Student: Which surface of the target does this nanobody cover? The target is the ATP-dependent Clp protease adaptor ClpS from Planctomycetota.

Target: MTQPTATTNPLSIPRSSATTRPVSTPSTSVTKLPPWKVVLHNDAVNEMEHVVESLCRFARLSVPAATRCTMEAHKKGLSMVLATHREHAELVAEQLTSLSLCVTIEAC

Starting nanobody: EVQLVESGGGLVQPGGSLRLSCAASGRDISDYSNGWFRQAPGKGRELVASIDERGVFTYYPDSVEGRFTISRDNAKRMVYLQMNSLRAEDTAVYYCAASLLRIGEPPEFYWGQGTQVTVSS

Predicted complex (target, then binder):
């Protein structure tokens, strides 16, 4: 079946794969942008159905996930809605804020 | 577009059971997550059960957990709410909801028209 690659346990025949240049040189790898999270905060004004519907439509959460976030924000004061790249987090937060939800974004 | 029609509501005594049904028409509901909400007189709508599009993940608030069960049958385009051990405080209009999850399509969220459940002696 398959191997090895052949290559084998590190010290067998060709040394190869131990190859390797330093395993991760930060300067040569593609840098991933840190994820940003959108955070929903509790508020006393919005009805629960409005919050759930808004999260489903604009954060694209399933109904269970949106409901969990809504209940968590109610019980604990805040809940993480999603983590994504900065520009998307900003867009989602702007959309949710335009619907009167209390949201912030932050780097993870 | 999806249209949701609830049925199965009615009058029941405390401790009794009812099964609500939500029939979806228009579009196949296999791309939608679903929920049941209720609204008692003078109050806002609150969630009572939710389920993802595959029927794998569910969420219930503490007030109904252990008594209510959501399920779905995608082939029949149905979502169900089994309600057991009913109490007077469960009296409300119950609404089915559906939310489209597919990326690349416009977001959609739909409500049914509601079905009344009354728990009283």
């Amino acid at each position: 079946m398959t191997q090895p690659t052949a290559t084998t346990n590190p010290l067998s025949i060709p040394r190869s794969s131990a190859t390797t240049r330093p395993v991760s040189t930060p300067s040569t790898s593609v840098t991933k942008l840190p994820p940003w999270k959108v955070v929903l905060h509790n508020d006393a004004v919005n009805e629960m159905e409005h919050v759930v519907e808004s999260l489903c439509r604009f954060a694209r959460l399933s109904v269970p996930a949106a409901t969990r976030c809504t209940m968590e924000a109610h019980k604990k004061g805040l809940s993480m809605v999603l983590a994504t790249h900065r520009e998307h987090a900003e867009l989602v937060a702007e959309q949710l804020t335009s619907l009167s939800l209390c949201v912030t974004i932050e780097a993870c | 577009e999806v249209q949701l029609v609830e049925s199965g509501g009615g009058l029941v005594q405390p401790g009794g059971s009812l099964r609500l049904s939500c029939a979806a028409s228009g579009r196949d509901i296999s791309d939608y997550s679903n929920g049941w909400f209720r609204q008692a007189p003078g109050k806002g709508r609150e969630l009572v059960a939710s389920i993802d599009e595959r029927g794998v993940f569910t969420y219930y608030p503490d007030s109904v957990e252990g008594r209510f069960t959501i399920s779905r049958d995608n082939a029949k385009r149905m979502v169900y709410l089994q309600m057991n051990s009913l109490r007077a405080e469960d009296t409300a209009v119950y609404y089915c909801a559906a939310s489209l999850l597919r990326i690349g399509e416009p977001p959609e969220f739909y409500w049914g028209q509601g079905t009344q459940v009354t728990v009283s002696s």

Tutor: It covers two helical stretches and the loop between them, roughly M48 to M71 of ClpS, using its three CDR loops and part of its framework. Numbering is sequential along each chain, with no antibody scheme. The structures and every effect on binding come from computation, not experiment. Each step mutates the template, meaning the best design so far, and is compared with it.

Student: Is it true that Y59F, S99A and R102V together would leave binding unaffected?

Tutor: No, predicted binding rises, and all three enter the template. In CDR2, F59 lies against target P64, T67, R68 and M71, as the tyrosine does. In CDR3, A99 still meets target C56, and V102 keeps a backbone hydrogen bond to target R60. Packing against target V63 passes from binder S33 to F37. Shedding two hydroxyls at largely nonpolar contacts may help, as may removing a positive charge near R60, but no single mutation can be credited.

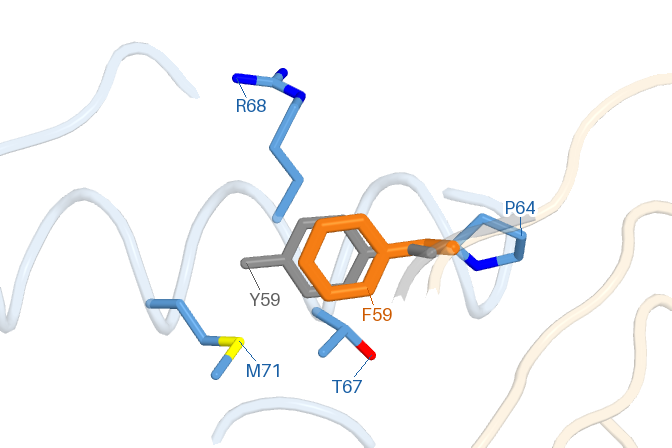
Y59F beside target P64, T67, R68 and M71, with the old side chain gray, the new one orange and target residues blue. These views use one predicted model apiece and draw its polar contacts as dashes; the discussion ignores those that don't recur across predictions.

Student: If the L101Q, V102Y and E108Q variant were made, would it lose grip?

Tutor: Yes, its predicted grip loosens greatly, so the template stands. In the template's CDR3, L101 rests on target S62, V102 bonds through its backbone to target R60, and E108 grazes target R57. The variant cannot be placed reliably, so its contacts cannot show which mutation is responsible.

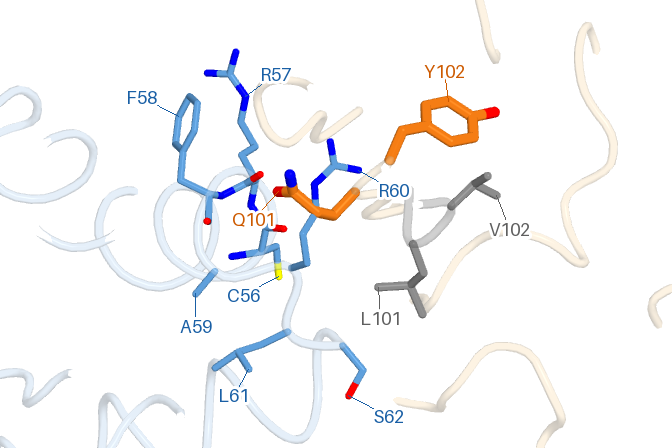
L101Q and V102Y laid onto the template's pose, beside target C56 through S62.

Student: Does F57D raise, lower or preserve binding?

Tutor: It raises predicted binding and is carried forward. The CDR2 phenylalanine only brushes target P64. Aspartate sits against that proline and forms a salt bridge with target R68, while the backbone of binder T58 gains a hydrogen bond to the same arginine. Binder F37 loses its contact with target V63, but pairing opposite charges seems to outweigh that.

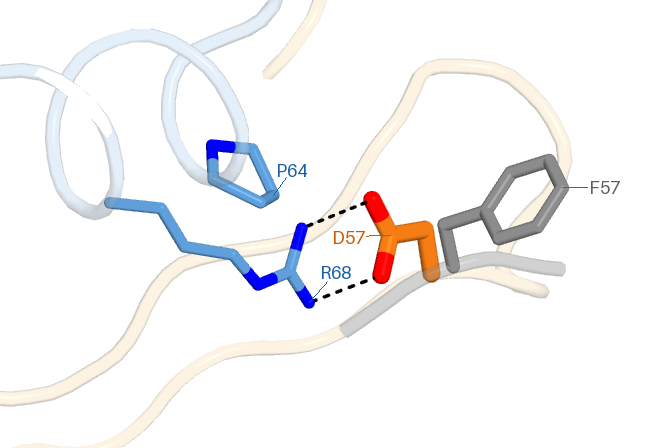
F57D with target P64 and R68.

Student: I'm curious whether D52Q leaves the target bound more firmly than the template does.

Tutor: No, far less firmly in the model, so D52 stays. Either residue at this CDR2 position only skims target S62 and P64, so the contacts don't explain the loss. Perhaps the short, charged aspartate helps shape its own loop.

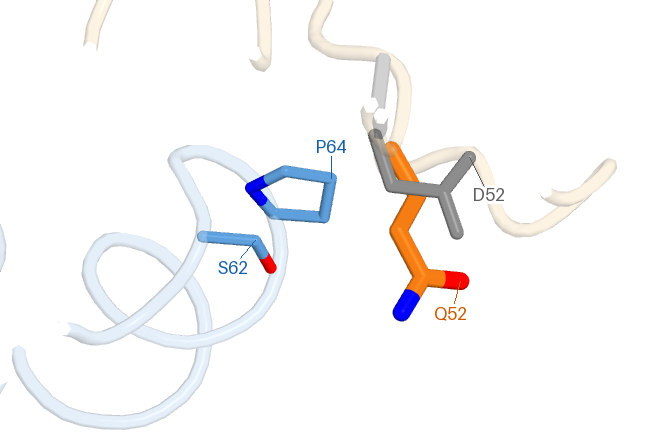
D52Q with target S62 and P64.

Student: Would P107L leave binding unaffected?

Tutor: No, binding is predicted to drop, and the template is unchanged. This CDR3 proline lies against target R57 and F58. Leucine keeps both and also reaches target R60, so touching more of the target is no guarantee of improvement. Its bulk may fit poorly here.

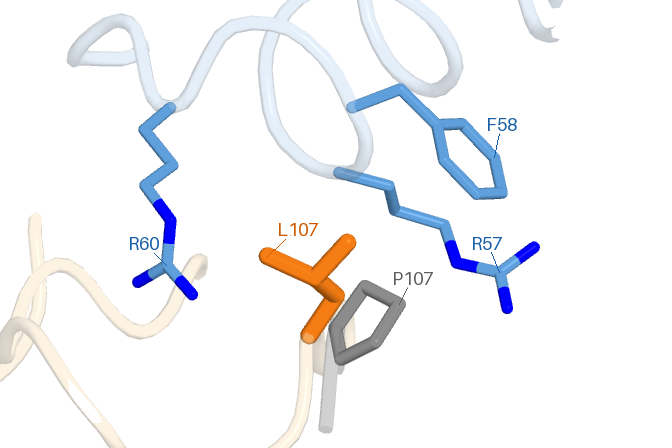
P107L with target R57, F58 and R60.

Student: Would an I103R variant lose grip?

Tutor: No, its modelled grip stays about the same, and it is not adopted. Isoleucine in CDR3 leans on target R60, whereas arginine finds no lasting partner. Like charges may keep the two arginines apart, and the lost contact appears to be worth little.

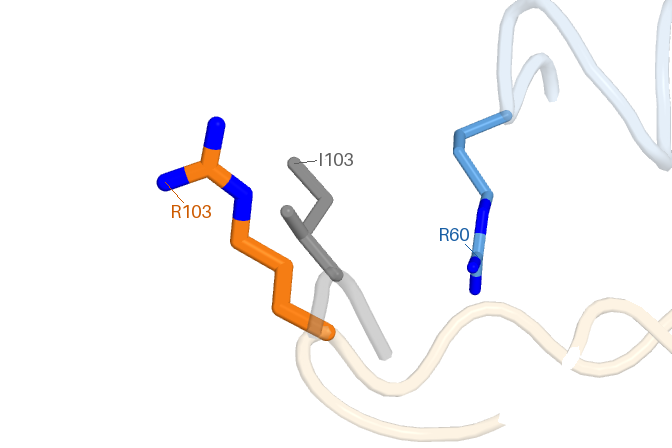
I103R with target R60.

Student: Tell me whether T58I raises, lowers or preserves binding.

Tutor: It roughly preserves predicted binding, so T58 remains in CDR2. Its backbone hydrogen bond to target R68 gives way to a glancing touch from isoleucine, which suggests that this bond is dispensable.

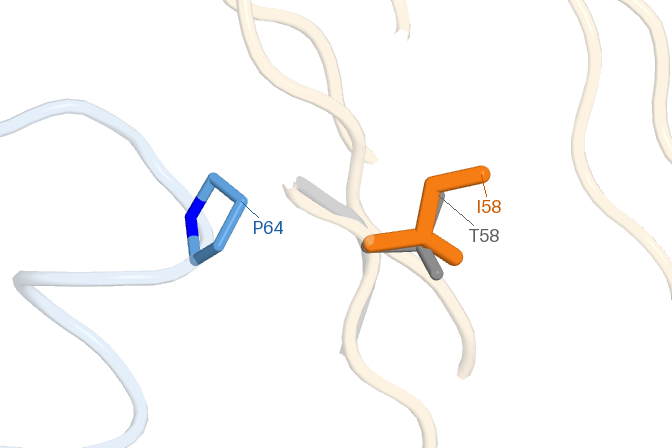
T58I with target P64.

Student: Does S33L leave the target more firmly bound?

Tutor: No, much less firmly by prediction, and it is set aside. In CDR1, S33 nestles against target S62 and hydrogen-bonds to the backbone of target V63. The variant has no dependable pose. Leucine lacks the hydroxyl and is probably too large to sit so near the target's main chain.

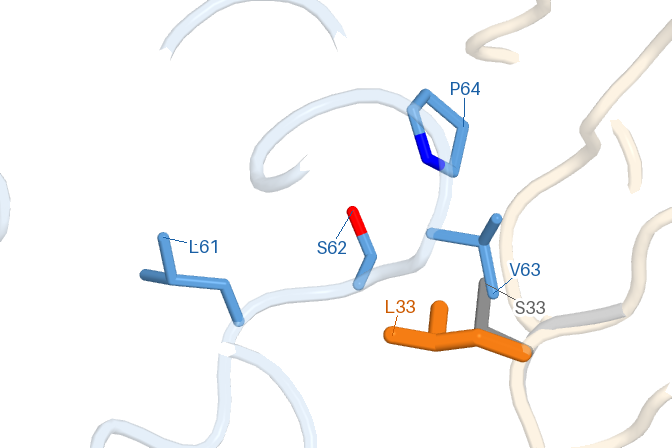
S33L laid onto the template's pose, with target L61, S62, V63 and P64.

Student: Is binding unaffected by P107A?

Tutor: No, computed binding rises, and A107 joins the template. Proline contacts target R57 and F58. Alanine stays against R57 and adds a backbone-to-backbone hydrogen bond with it. Binder P106 now meets target F58, and binder L101 moves from target S62 to R60. Unlike proline, alanine has an amide hydrogen to donate. So does leucine, which fares worse, so small size probably matters too.

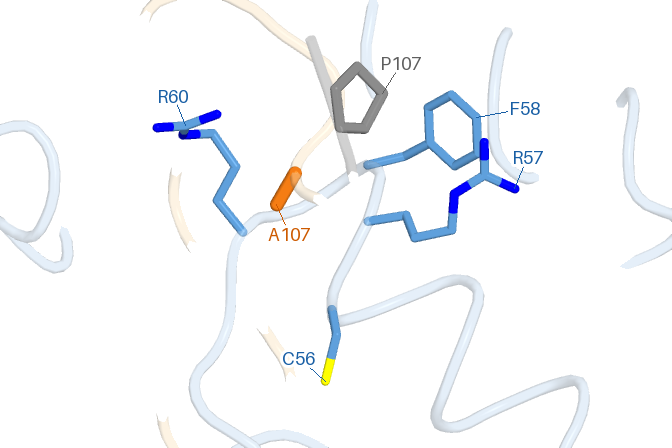
P107A with target C56, R57, F58 and R60.

Student: If V56T were made, would the grip loosen?

Tutor: No, the expected grip is much the same, and V56 stays. Neither side chain at this CDR2 position makes steady contact with ClpS. The backbone hydrogen bond from framework R45 to target E49 disappears, at no evident cost.

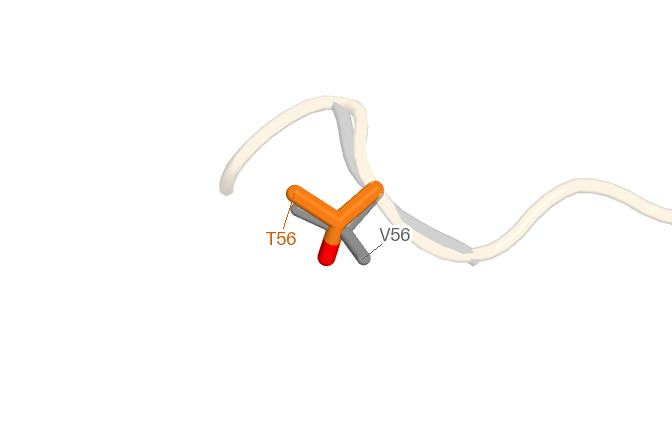
V56T, with the old binder laid onto the new pose and no target residue near enough to draw.

Student: Do N34F and E105G together raise, lower or preserve binding?

Tutor: They essentially preserve it in the prediction, and the pair is not adopted. Position 34 in CDR1 only grazes target V63, whether as asparagine or phenylalanine. In CDR3, E105 rests against target R60, while glycine hydrogen-bonds to it through the backbone, possibly an even trade.

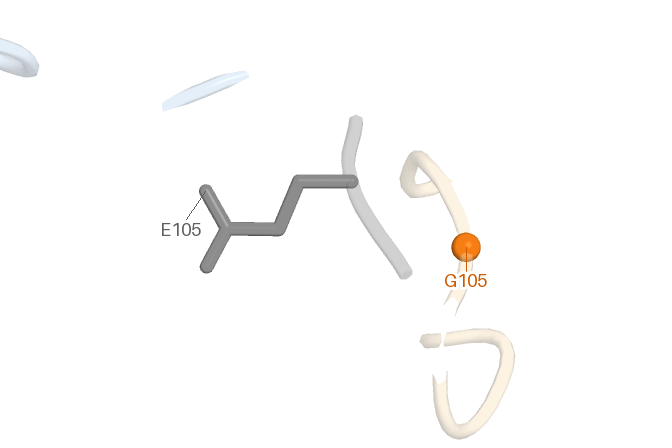
E105G, with the old binder laid onto the new pose and no target residue near enough to draw.

Student: I wonder whether F59L holds the target more firmly.

Tutor: No, about as firmly in the model, so F59 remains. Leucine keeps target T67, R68 and M71 but gives up P64, which binder D57 now contacts. Binder T58 loses its bond to target R68. A hydrophobic side chain without a ring apparently serves on this helix too.

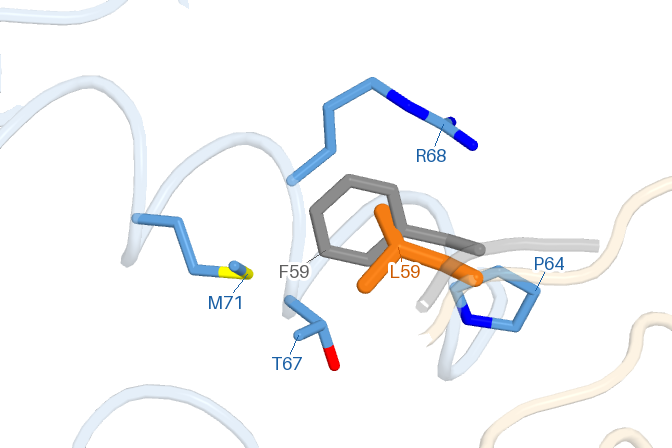
F59L with target P64, T67, R68 and M71.

Student: Is it true that E105G alone would leave binding unaffected?

Tutor: Yes, predicted binding is essentially unaffected, and the template stands. Packing against target R60 is again exchanged for a backbone hydrogen bond. Glutamate's charge seems to bring no net advantage, even beside an arginine.

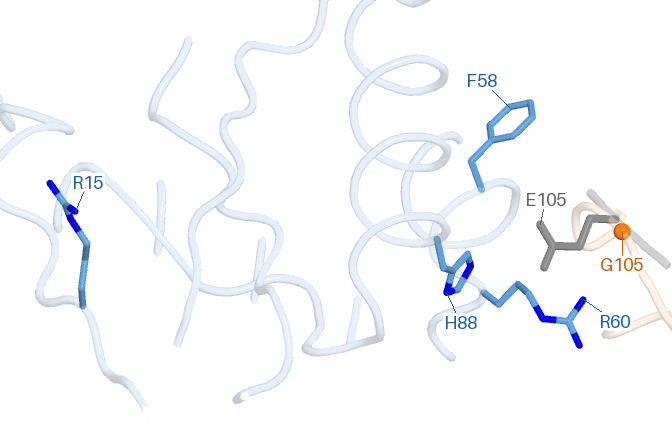
E105G with target R15, F58, R60 and H88.

Student: Would S33L lose grip on the present template, which carries A107?

Tutor: Yes, the predicted grip loosens sharply, and serine stays. Here S33 touches target S62 and V63 and bonds to the V63 backbone, while the leucine variant again has no reliable placement. The altered CDR3 evidently does not compensate.

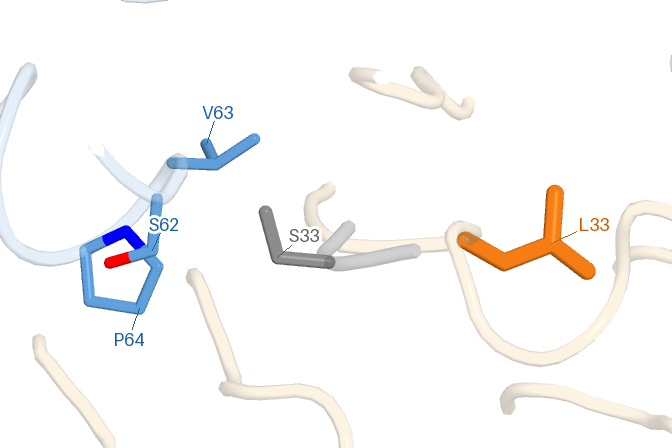
S33L laid onto the template's pose, with target S62, V63 and P64.

Student: Does combining Y32A with E105G raise, lower or preserve binding?

Tutor: It raises predicted binding, and both are carried forward. G105 makes its backbone bond to target R60 in place of glutamate's packing. Position 32 in CDR1 has no stable target contact before or after. Since E105G alone is neutral, the gain points to Y32A, by itself or in concert with the glycine. The contacts don't explain it, though removing a large ring might let the loops settle differently.

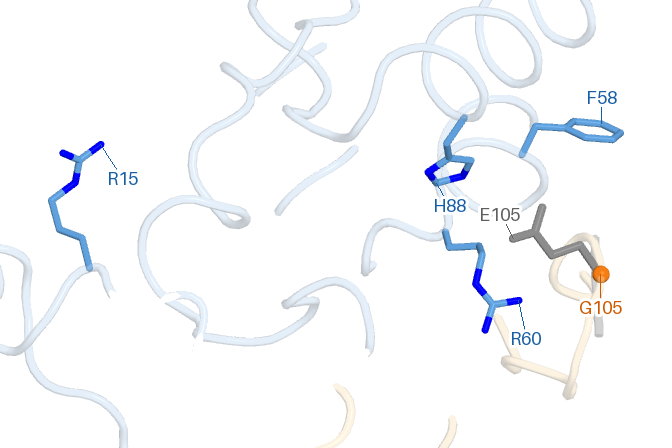
E105G with target R15, F58, R60 and H88.

Student: Is the target bound more firmly with I51F?

Tutor: No, just about as firmly by computation, so I51 stays. Both residues at this CDR2 position only brush target P64. Binder F37 gains contact with target V63, and binder D57 with target P64, without clear benefit.

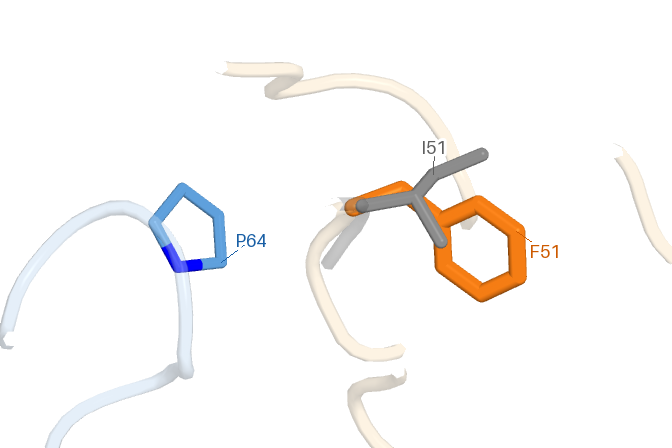
I51F with target P64.

Student: Would D57N, F59Y and A107L together leave binding unaffected?

Tutor: No, predicted binding drops steeply, and none is kept. Neutral N57 loses the salt bridge to target R68 and merely skims target P64. Y59 keeps target P64, T67 and R68 but loses M71. L107 retains the backbone bond with target R57, yet its packing moves from there to target C56 and R60, and binder L101 loses R60. Lost charge, an added hydroxyl and extra bulk are all plausible causes, which this step cannot separate.

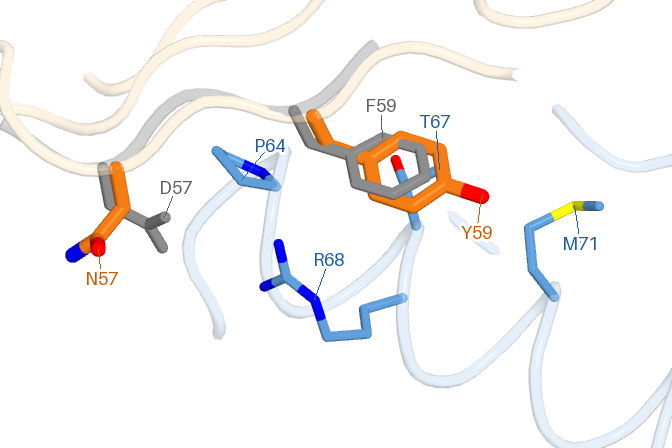
F59Y and D57N with target P64, T67, R68 and M71.

Student: If the binder carried S50R, E53K and G105D, would it lose grip?

Tutor: Yes, its modelled grip is far looser, so the template stands. There, binder S50 sits against target V63 and P64, binder E53 grazes target S62, and G105 bonds to target R60. The variant yields no trustworthy pose. A long, charged arginine may not fit where serine sits, but the other mutations could contribute.

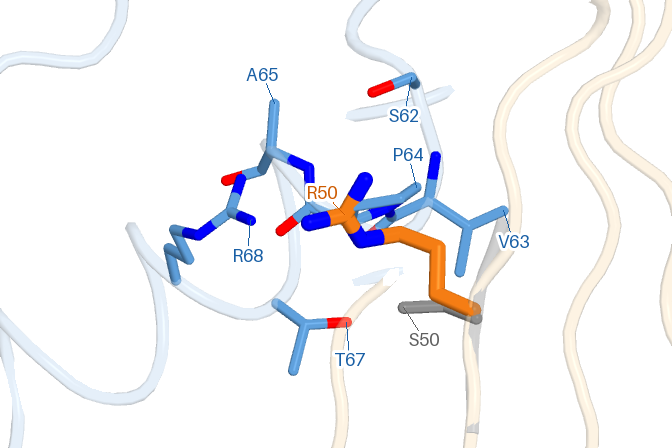
S50R laid onto the template's pose, with target S62, V63, P64, A65, T67 and R68.

Student: Does S50I raise, lower or preserve binding?

Tutor: It lowers predicted binding greatly, and S50 stays in CDR2. Isoleucine keeps serine's contacts with target V63 and P64 and adds T67, but the nanobody shifts. Binder S33 loses both target S62 and its bond to the V63 backbone, and binder F37 loses target E49, although binder L101 gains target C56. The larger side chain probably pushes the binder off its other contacts.

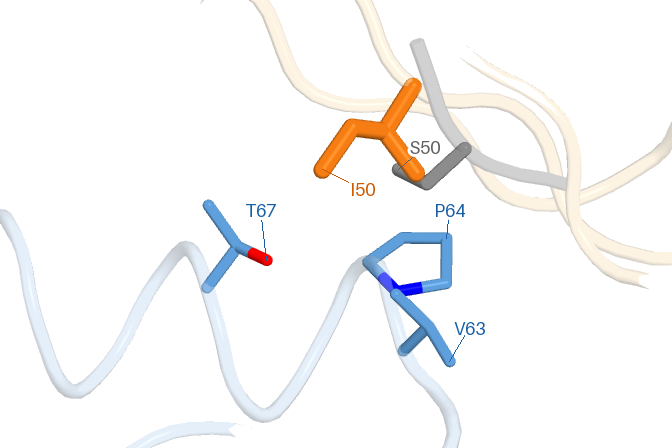
S50I with target V63, P64 and T67.

Student: Which design is best overall?

Tutor: The one carrying Y32A, F57D, Y59F, S99A, R102V, E105G and P107A. It is predicted to bind far better than the starting nanobody, and its interface is modelled with confidence.

Final nanobody: EVQLVESGGGLVQPGGSLRLSCAASGRDISDASNGWFRQAPGKGRELVASIDERGVDTFYPDSVEGRFTISRDNAKRMVYLQMNSLRAEDTAVYYCAAALLVIGGPAEFYWGQGTQVTVSS

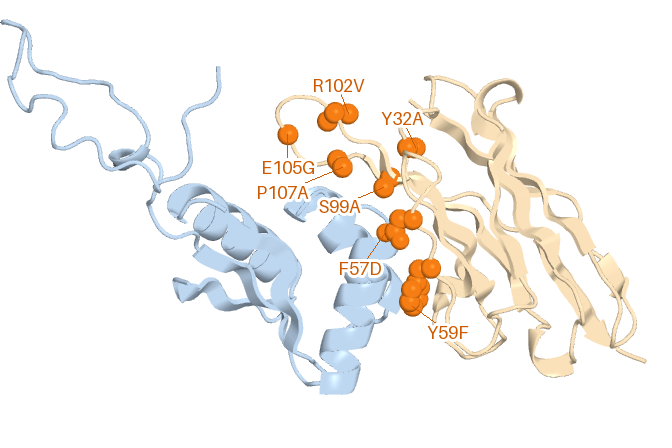
The final complex, with ClpS pale blue, the nanobody pale orange and side chains that differ from the start as orange spheres.

Student: So what does this target want from a binder?

Tutor: Against target S62, V63 and P64, the predictions favor small side chains, with serine at binder positions 33 and 50 and aspartate retained at 52. Along that helix they favor aspartate at binder 57 to pair with target R68, and a hydrophobic phenylalanine or leucine at binder 59 over target T67, R68 and M71.

In CDR3 they favor a small alanine at 107, whose backbone bonds to target R57, while the backbones of V102 and G105 engage target R60. Binder F37, R45, A99, F109 and W111 cover the helix from target E49 to R57, though none is tested on its own. Alanine at binder 32 is favored alongside G105, apparently indirectly.

The predictions argue against bulk at binder 33, 50 and 107, against glutamine at 52, and against combining L101Q, V102Y and E108Q. On this surface, they tend to favor a close backbone approach and a well-placed charge over larger side chains.